# Redesigning a minibinder against a ketosteroid isomerase homolog

The target is a ketosteroid isomerase homolog from Pseudomonadota: MSDTDDVTAASERFYAALSRMAQGSADSMSEAWEHTAGVTALHPVGGREEGWDAVAGSFAAVAGMCSEGRIEMLGREVRTEGDLAYETGTESGRLTMAGRELRVDHRVTNIYHRSAEGWRMVHHHTDISPALLQIVEEARRPAGG

The starting minibinder is: QKEFEEVEDAFEGFAGNPAFRRAFRKMRRAFRRWMRRAEESGESEKSKRQVEKAFARALYFLIILAAEKEQKQ

Structure prediction before any mutation:
Amino acid sequence: MSDTDDVTAASERFYAALSRMAQGSADSMSEAWEHTAGVTALHPVGGREEGWDAVAGSFAAVAGMCSEGRIEMLGREVRTEGDLAYETGTESGRLTMAGRELRVDHRVTNIYHRSAEGWRMVHHHTDISPALLQIVEEARRPAGG
Amino acid sequence: QKEFEEVEDAFEGFAGNPAFRRAFRKMRRAFRRWMRRAEESGESEKSKRQVEKAFARALYFLIILAAEKEQKQ
């Protein structure tokens, strides 16, 4: 079985977990991610979550807002280099968040690391959503600066 | 934690939308769970700060989403 096949399987586990998050539960992220201080996630609303506790917590917080949905990887391209791999493509789908339907259509870069336990995600970076960013920026406007 | 209790009081204006109330309660429950896990970490103070930051961002987003929906009626 090739390294590319193994990384693709890891990616499928992550996207299954992401769809379960869109359905209200982030518990499956635990099997998709490495549990170390160095993992990072950059979400469509901005910010950079660092460390497994923060990353897992961020998915759990989002899951709390979600009631139904599905998110899949389109146009997957995978490259491996030793014990690291990167994956690019488009995250595509929809989810209902606090009663509001939102569409997902973001370019994504994912990085996986191979350990004795196999390949697991260590980095998830999406485009920033322009619509959501504008809303957040307007609400976040600092009084002094 | 205290932050969620204080925000829940300030968030009463959106209480007329059950979906936002459910989302807030689920997020608060998840926050309490992940704060407890962070407390058990060997670097508990750093882990707690990271979890608080992650949930603060999510809560801020929930408030923005609620405010936009209310505005668009």
């Amino acid at each position: 079985m090739s390294d590319t096949d193994d990384v693709t399987a890891a990616s499928e586990r992550f996207y299954a977990a992401l769809s379960r998050m869109a359905q209200g539960s982030a518990d499956s992220m635990s099997e998709a991610w490495e549990h170390t201080a160095g993992v990072t996630a950059l979400h469509p609303v901005g910010g950079r979550e660092e460390g497994w506790d923060a990353v897992a917590g961020s998915f759990a917080a989002v899951a709390g807002m979600c009631s139904e949905g599905r998110i899949e990887m389109l146009g997957r391209e995978v490259r491996t280099e030793g014990d690291l791999a990167y994956e690019t493509g488009t995250e595509s789908g929809r989810l209902t968040m606090a009663g509001r339907e939102l569409r997902v259509d973001h370019r994504v870069t994912n990085i996986y690391h191979r350990s004795a336990e196999g390949w697991r995600m260590v980095h998830h970076h999406t485009d920033i959503s322009p619509a959501l960013l504008q809303i957040v920026e307007e609400a976040r406007r600092p009084a002094g600066g | 934690q205290k932050e969620f209790e204080e925000v829940e009081d300030a968030f009463e204006g959106f209480a007329g939308n059950p979906a936002f109330r459910r989302a807030f309660r689920k997020m608060r429950r998840a926050f309490r769970r992940w704060m407890r896990r962070a407390e058990e970490s060997g670097e508990s103070e750093k882990s707690k700060r990271q979890v608080e930051k992650a949930f603060a961002r999510a809560l801020y987003f929930l408030i923005i989403l609620a405010a936009e929906k209310e505005q668009k009626q």

All structures and binding effects described here are computed; none has been measured.

## A54L+Y60W+F61L+I64A

On the binder's third helix, Ala54 rests on target Ala54 and Ser58, Tyr60 on Arg140, Phe61 on Val45, Met65, Met97 and Leu132, and Ile64 on Ile135 and Ala139. The combination is worth a look, because it severely impairs predicted binding. No reliable pose emerges, and no single replacement can be blamed. The starting design remains the template.

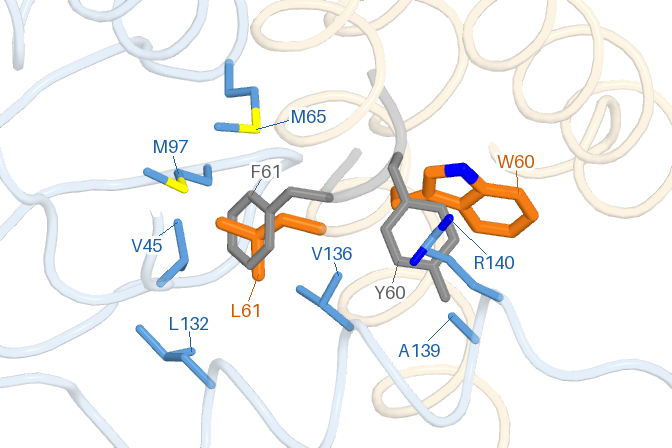
F61L and Y60W near target Val45, Met65, Met97 and Arg140, with old side chains gray, new ones orange and target residues blue. Only one of the repeated predictions is pictured each time, with dashes for its possible hydrogen bonds; only those that persist from model to model count as bonds in the text.

## F20Y+R33K+R37A+E68K

In the binder's second helix, Phe20 touches target Ala98, while Arg33 and Arg37 graze Asp27 and Trp52. Binder Glu68, in the tail, pairs with target Arg100 and touches Ile135. The change hurts predicted binding badly. The complex cannot be modelled with confidence; a lysine facing Arg100 is one possible liability.

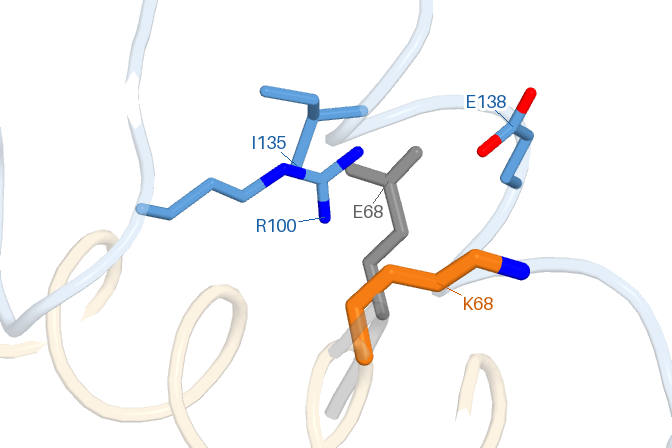
E68K beside target Arg100, Ile135 and Glu138.

## A54K+K69N+K72A

Binder Ala54 sits against target Ala54 and Ser58. In the tail, Lys69 brushes target Gly99, and Lys72 lies near the like-charged Arg100. This set is likely a major setback. With no credible pose, I can only suspect that lysine, like leucine before it, is too large for position 54.

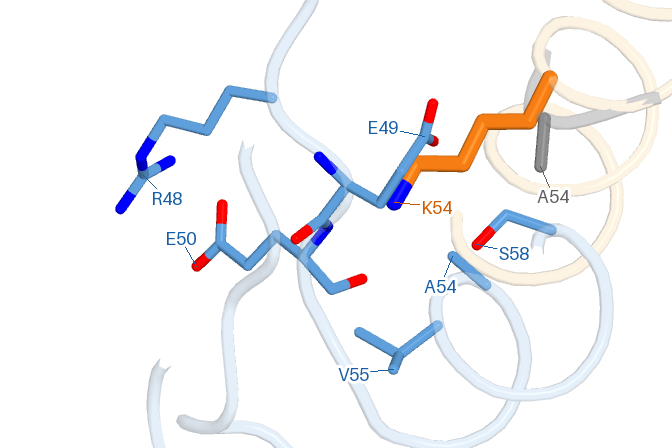
A54K, laid onto the earlier pose, near target Glu49, Ala54 and Ser58.

## S47K+F55M+R57H+E68D

Binder Ser47 hydrogen-bonds to target Asp53, and Phe55 lies on Gly57 and Ala61. Binder Arg57 touches Gly47 and forms a salt bridge with Glu49, as Glu68 does with Arg100. Should these replacements be adopted, the target is expected to be held far more weakly. The binder finds no dependable placement, perhaps because several contacts are disturbed at once.

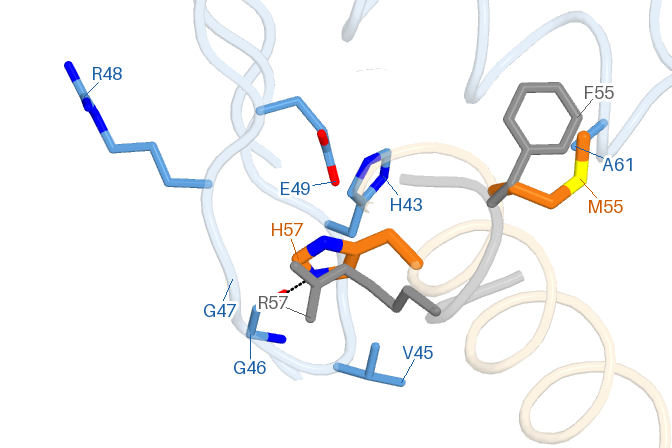
R57H and F55M near target Gly47, Glu49 and Ala61.

## Q50L+Y60D

Both sit on the binder's third helix, Gln50 skimming target Glu50 and Ala54, and Tyr60 leaning on Arg140. As a result of this pair, predicted affinity falls steeply. An aspartate might seem a natural partner for Arg140, but no convincing complex forms. Losing the ring, or placing leucine by an acid, could be responsible.

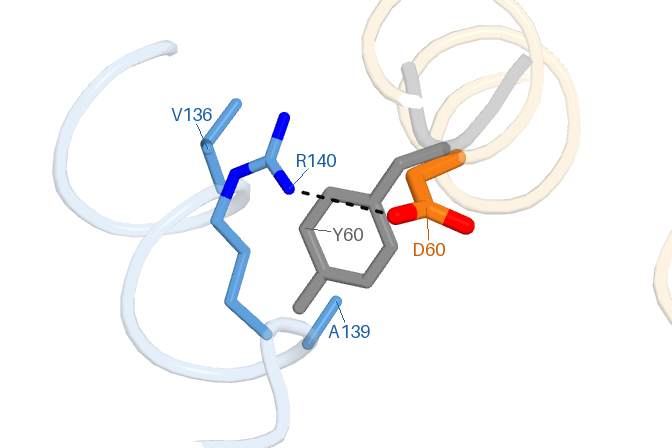
Y60D near target Val136, Ala139 and Arg140.

## K26L+F55Y+L62Y+E68Q

Binder Lys26 lies against target Gly64, Phe55 against Gly57 and Ala61, and Leu62 against Met65, while Glu68 pairs with Arg100. Predicted binding goes down sharply here. The pose is unresolved, though two tyrosines may bring too much bulk and polarity to a nonpolar surface.

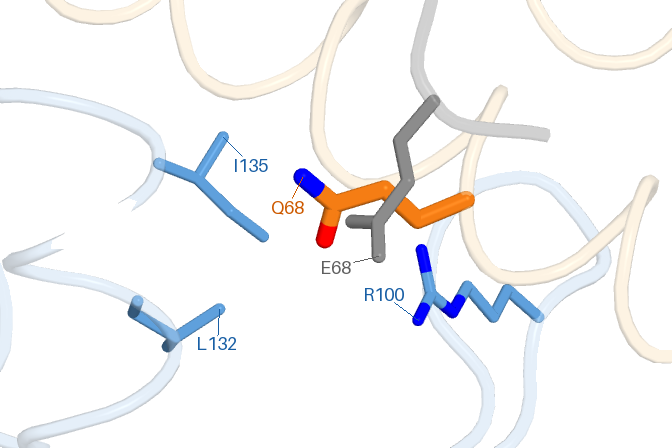
E68Q, laid onto the earlier pose, near target Arg100, Leu132 and Ile135.

## G16S+F61V+E68A

Binder Gly16, in a loop, has no lasting target contact. Phe61 fills the patch formed by target Val45, Met65, Met97 and Leu132, and Glu68 holds its salt bridge to Arg100. This trio deserves attention, because it improves predicted binding.

Ser16 stays clear of the target, Val61 keeps only Val45 and Met65, and Ala68 merely grazes Arg100 and Ile135. Binder Leu65 now reaches Ile135, and Lys72 no longer sits close to Arg100. Smaller side chains may let the helix settle differently, though the credit cannot be divided. Evidently neither the ring nor the salt bridge is indispensable. This becomes the template.

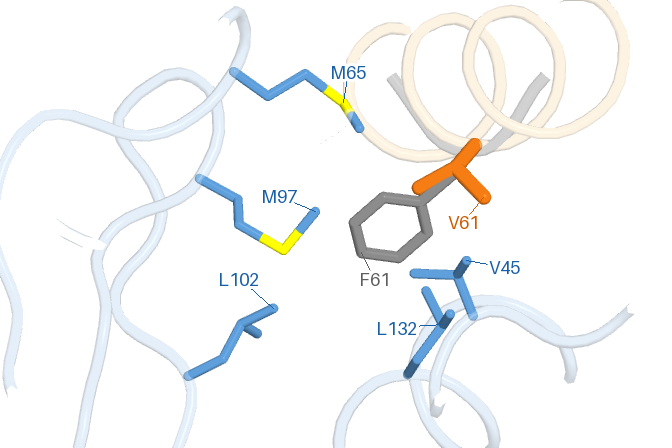
F61V against target Val45, Met65, Met97 and Leu132.

## A23V+K46R+F55W+K69R

Binder Ala23, on the second helix, touches target Met65. Lys46 brushes Glu50, Phe55 covers Gly57 and Ala61, and Lys69 makes a backbone hydrogen bond with Arg100. The change hurts computed binding heavily. No trustworthy pose remains; extra bulk at position 23 or 55 is a plausible cause.

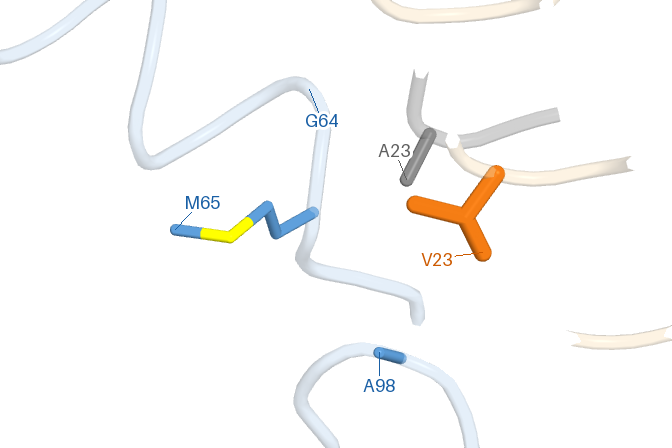
A23V near target Gly64, Met65 and Ala98.

## F55W

Here only binder Phe55 changes, the ring lying on target Gly57 and Ala61. F55W is likely a large setback. The model loses its defined pose, so this replacement alone could account for the preceding result. Glycine and alanine leave a shallow, flat stretch of helix that may fit a phenyl ring but not an indole.

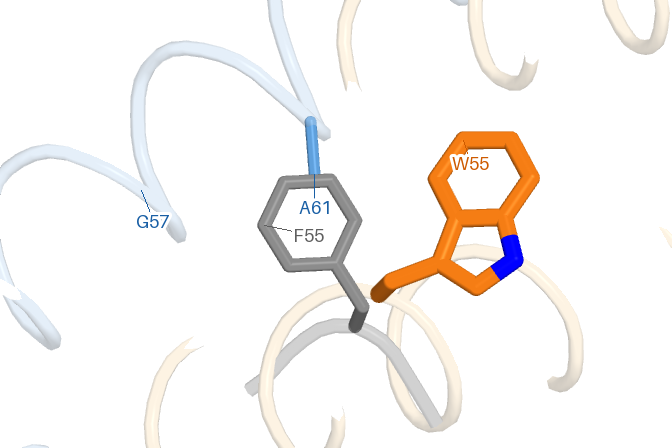
F55W over target Gly57 and Ala61.

## A38R+V51R+F55H+R57L

Binder Ala38, on the second helix, grazes target Asp53, and Val51 rests on it. Phe55 covers target Gly57 and Ala61, and Arg57 now runs along Val45, Gly46 and Gly47. With these replacements, the target is predicted to be held much more weakly. Arginines near Asp53 look attractive, but there is no reliable complex to show them pairing.

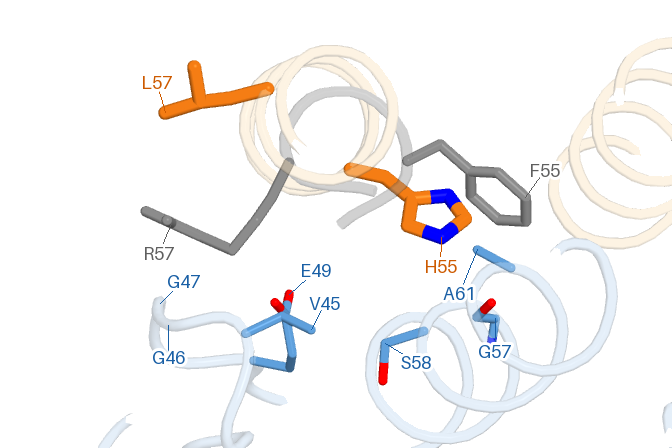
R57L and F55H, laid onto the earlier pose, near target Val45, Gly46, Gly47, Gly57 and Ala61.

## F55N

Binder Phe55 again changes alone, over target Gly57 and Ala61. As a result of F55N, computed affinity drops steeply, and the pose becomes uncertain. A small polar amide probably cannot cover this nonpolar patch. Taken with tryptophan, it suggests that both size and hydrophobicity matter.

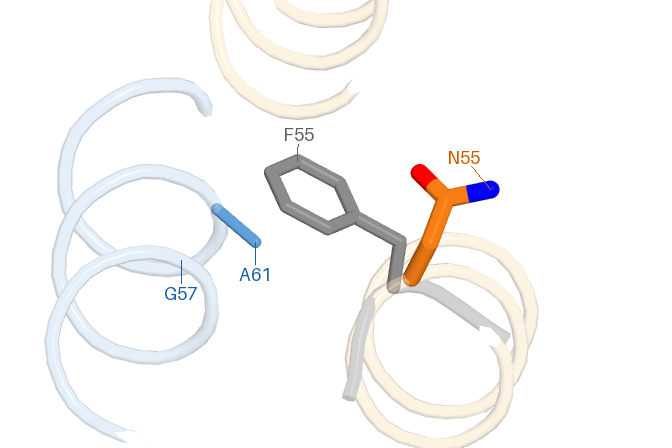
F55N over target Gly57 and Ala61.

## Q71K

Gln71, in the binder's tail, makes only glancing contact with target Arg100 and Glu138. Note that predicted binding goes up with Q71K. Lys71 hydrogen-bonds to the backbone of target Arg141, just beyond the helix bearing Ile135. Its longer reach and positive charge presumably suit an exposed carbonyl there. Lys71 joins the template.

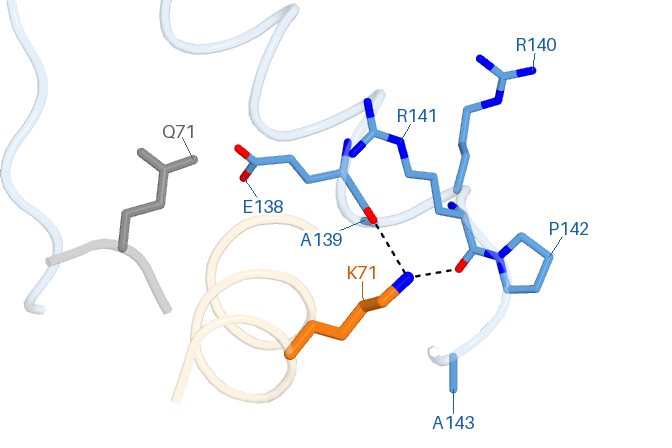
Q71K, with the old binder laid onto the new pose, near target Glu138, Arg140 and Arg141.

## A38E

Binder Ala38 sits just within reach of target Asp53. A38E is instructive, because it greatly impairs predicted binding. No firm pose is found. Repulsion between the acids is plausible, but so is crowding, which would also fit the earlier design carrying arginine here.

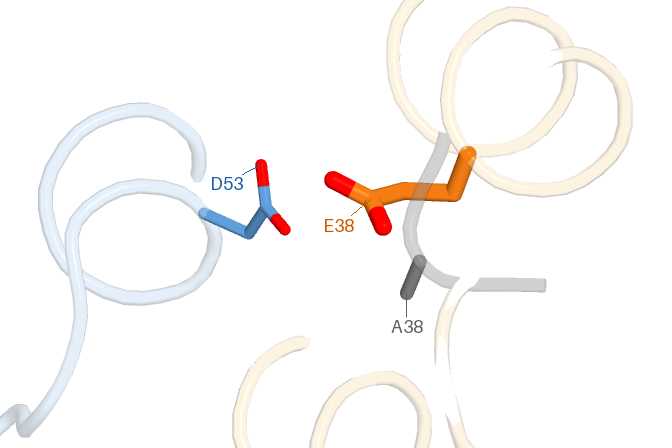
A38E beside target Asp53.

## W34M+A38Y+S47R+V51R

These binder residues surround target Asp53: Trp34 lies across it, Ala56 and Gly57, Val51 rests on it, and Ala38 and Ser47 skim it. The change hurts modelled binding severely. Without a credible pose the cause is open, but it trades a broad ring for methionine while enlarging three neighbors.

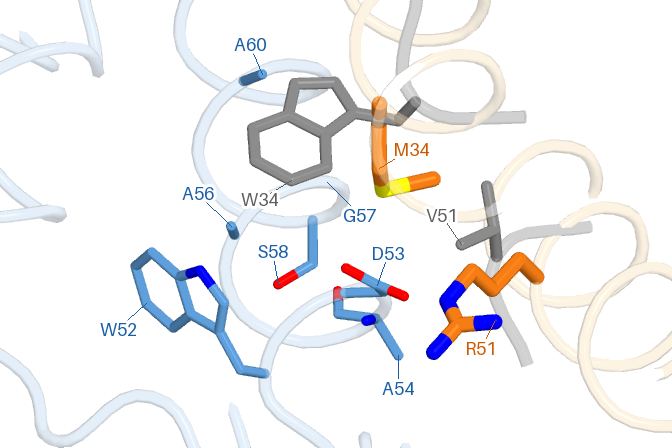
W34M and V51R, laid onto the earlier pose, near target Asp53, Ala56 and Gly57.

## F55Y+R57H+A68L

Binder Phe55 covers target Gly57 and Ala61, Arg57 follows Val45 through Gly47, and Ala68 brushes Arg100 and Ile135. This combination is likely a serious setback. The binder cannot be placed reliably. Tyrosine's hydroxyl may be unwelcome on the flat patch, though the other replacements could matter as much.

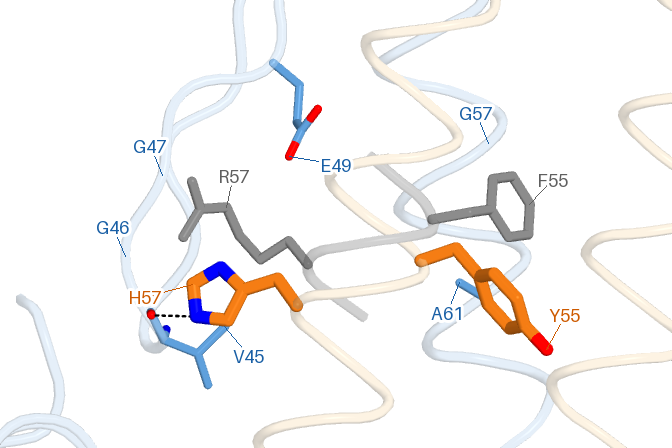
R57H and F55Y near target Val45, Gly46, Gly47, Gly57 and Ala61.

## A58L+I64V

On the binder's third helix, Ala58 hardly reaches target Ala61 and Met65, while Ile64 meets Ile135, Val136 and Ala139. Should the pair be adopted, the target is expected to be held more tightly.

Leu58 nestles against target Ala61 and Val62, and Val64 keeps Ile135 and Val136. Binder Gln50 gains a hydrogen bond to the backbone of target Glu50, while Val61 loses Met65. Leucine probably fills a hydrophobic gap that alanine left open, although neither replacement is tested alone. Both enter the template.

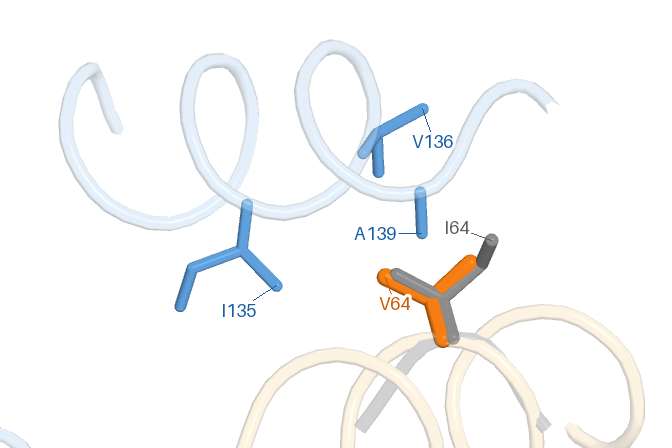
I64V against target Ile135, Val136 and Ala139.

## F20Q+K26R+Q50R+A67Q

In this template, binder Phe20 and Ala67 have no persistent target contact. Lys26 lies on target Gly64, and Gln50 bonds to the backbone of Glu50. As a result of these replacements, predicted affinity increases.

Arg26 hydrogen-bonds to the backbone of target Gly24, Ala63, Gly64 and Cys66, and Arg50 forms a salt bridge with Glu50. Gln20 touches target Ala98, Gln67 stays free, and binder Leu65 adds Ala98 and Arg100. The arginines are the likeliest contributors, since guanidinium suits both an acid and the exposed carbonyls at a helix end, but neither is isolated. All four are kept.

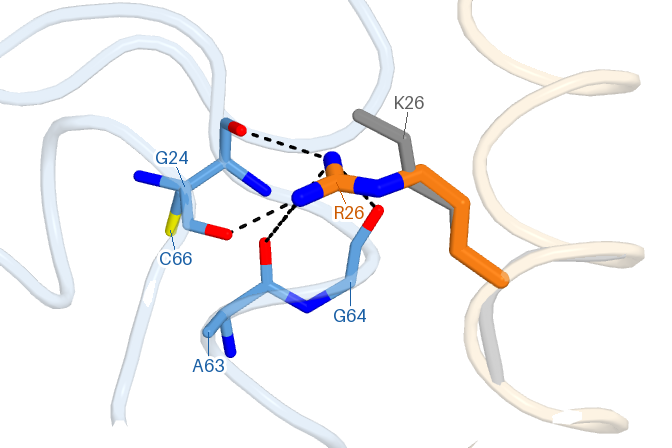
K26R near target Gly24, Ala63, Gly64 and Cys66.

## What the target wants from a binder

That last design is the best overall, with a confidently modelled interface and far better predicted binding than the start. It carries G16S+F20Q+K26R+Q50R+A58L+F61V+I64V+A67Q+E68A+Q71K.

Its sequence is: QKEFEEVEDAFEGFASNPAQRRAFRRMRRAFRRWMRRAEESGESEKSKRRVEKAFARLLYVLIVLAQAKEKKQ

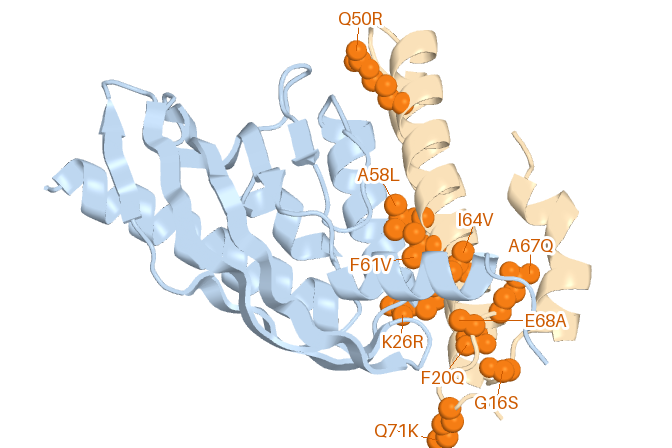
The final complex, with the target pale blue, the binder pale orange and side chains that differ from the start as orange spheres.

The predictions favor a closely fitted hydrophobic face against the target helix running from Asp53 to Met65. Binder Phe55 over Gly57 and Ala61 is the clearest requirement, flanked by Trp34, Met27, Leu58 and Leu62, with alanines at 23, 30 and 54. Farther along, they favor modest aliphatic residues: binder Val61 on target Val45, Val64 on Ile135 and Val136, and Leu65 among Met97, Ala98, Arg100 and Ile135.

At the rim they favor long basic side chains: binder Arg26 at the target's helix end, Arg33 by Asp27, Arg50 by Glu50, and Arg57 along Gly46 and Gly47. Lys71 helps when introduced, though its backbone bond is not among the final contacts.

They argue against replacing binder Phe55 or putting an acid at position 38. Less certainly, since those replacements come in groups, they also disfavor enlarging binder Ala54 or crowding target Asp53 with long side chains, even of opposite charge.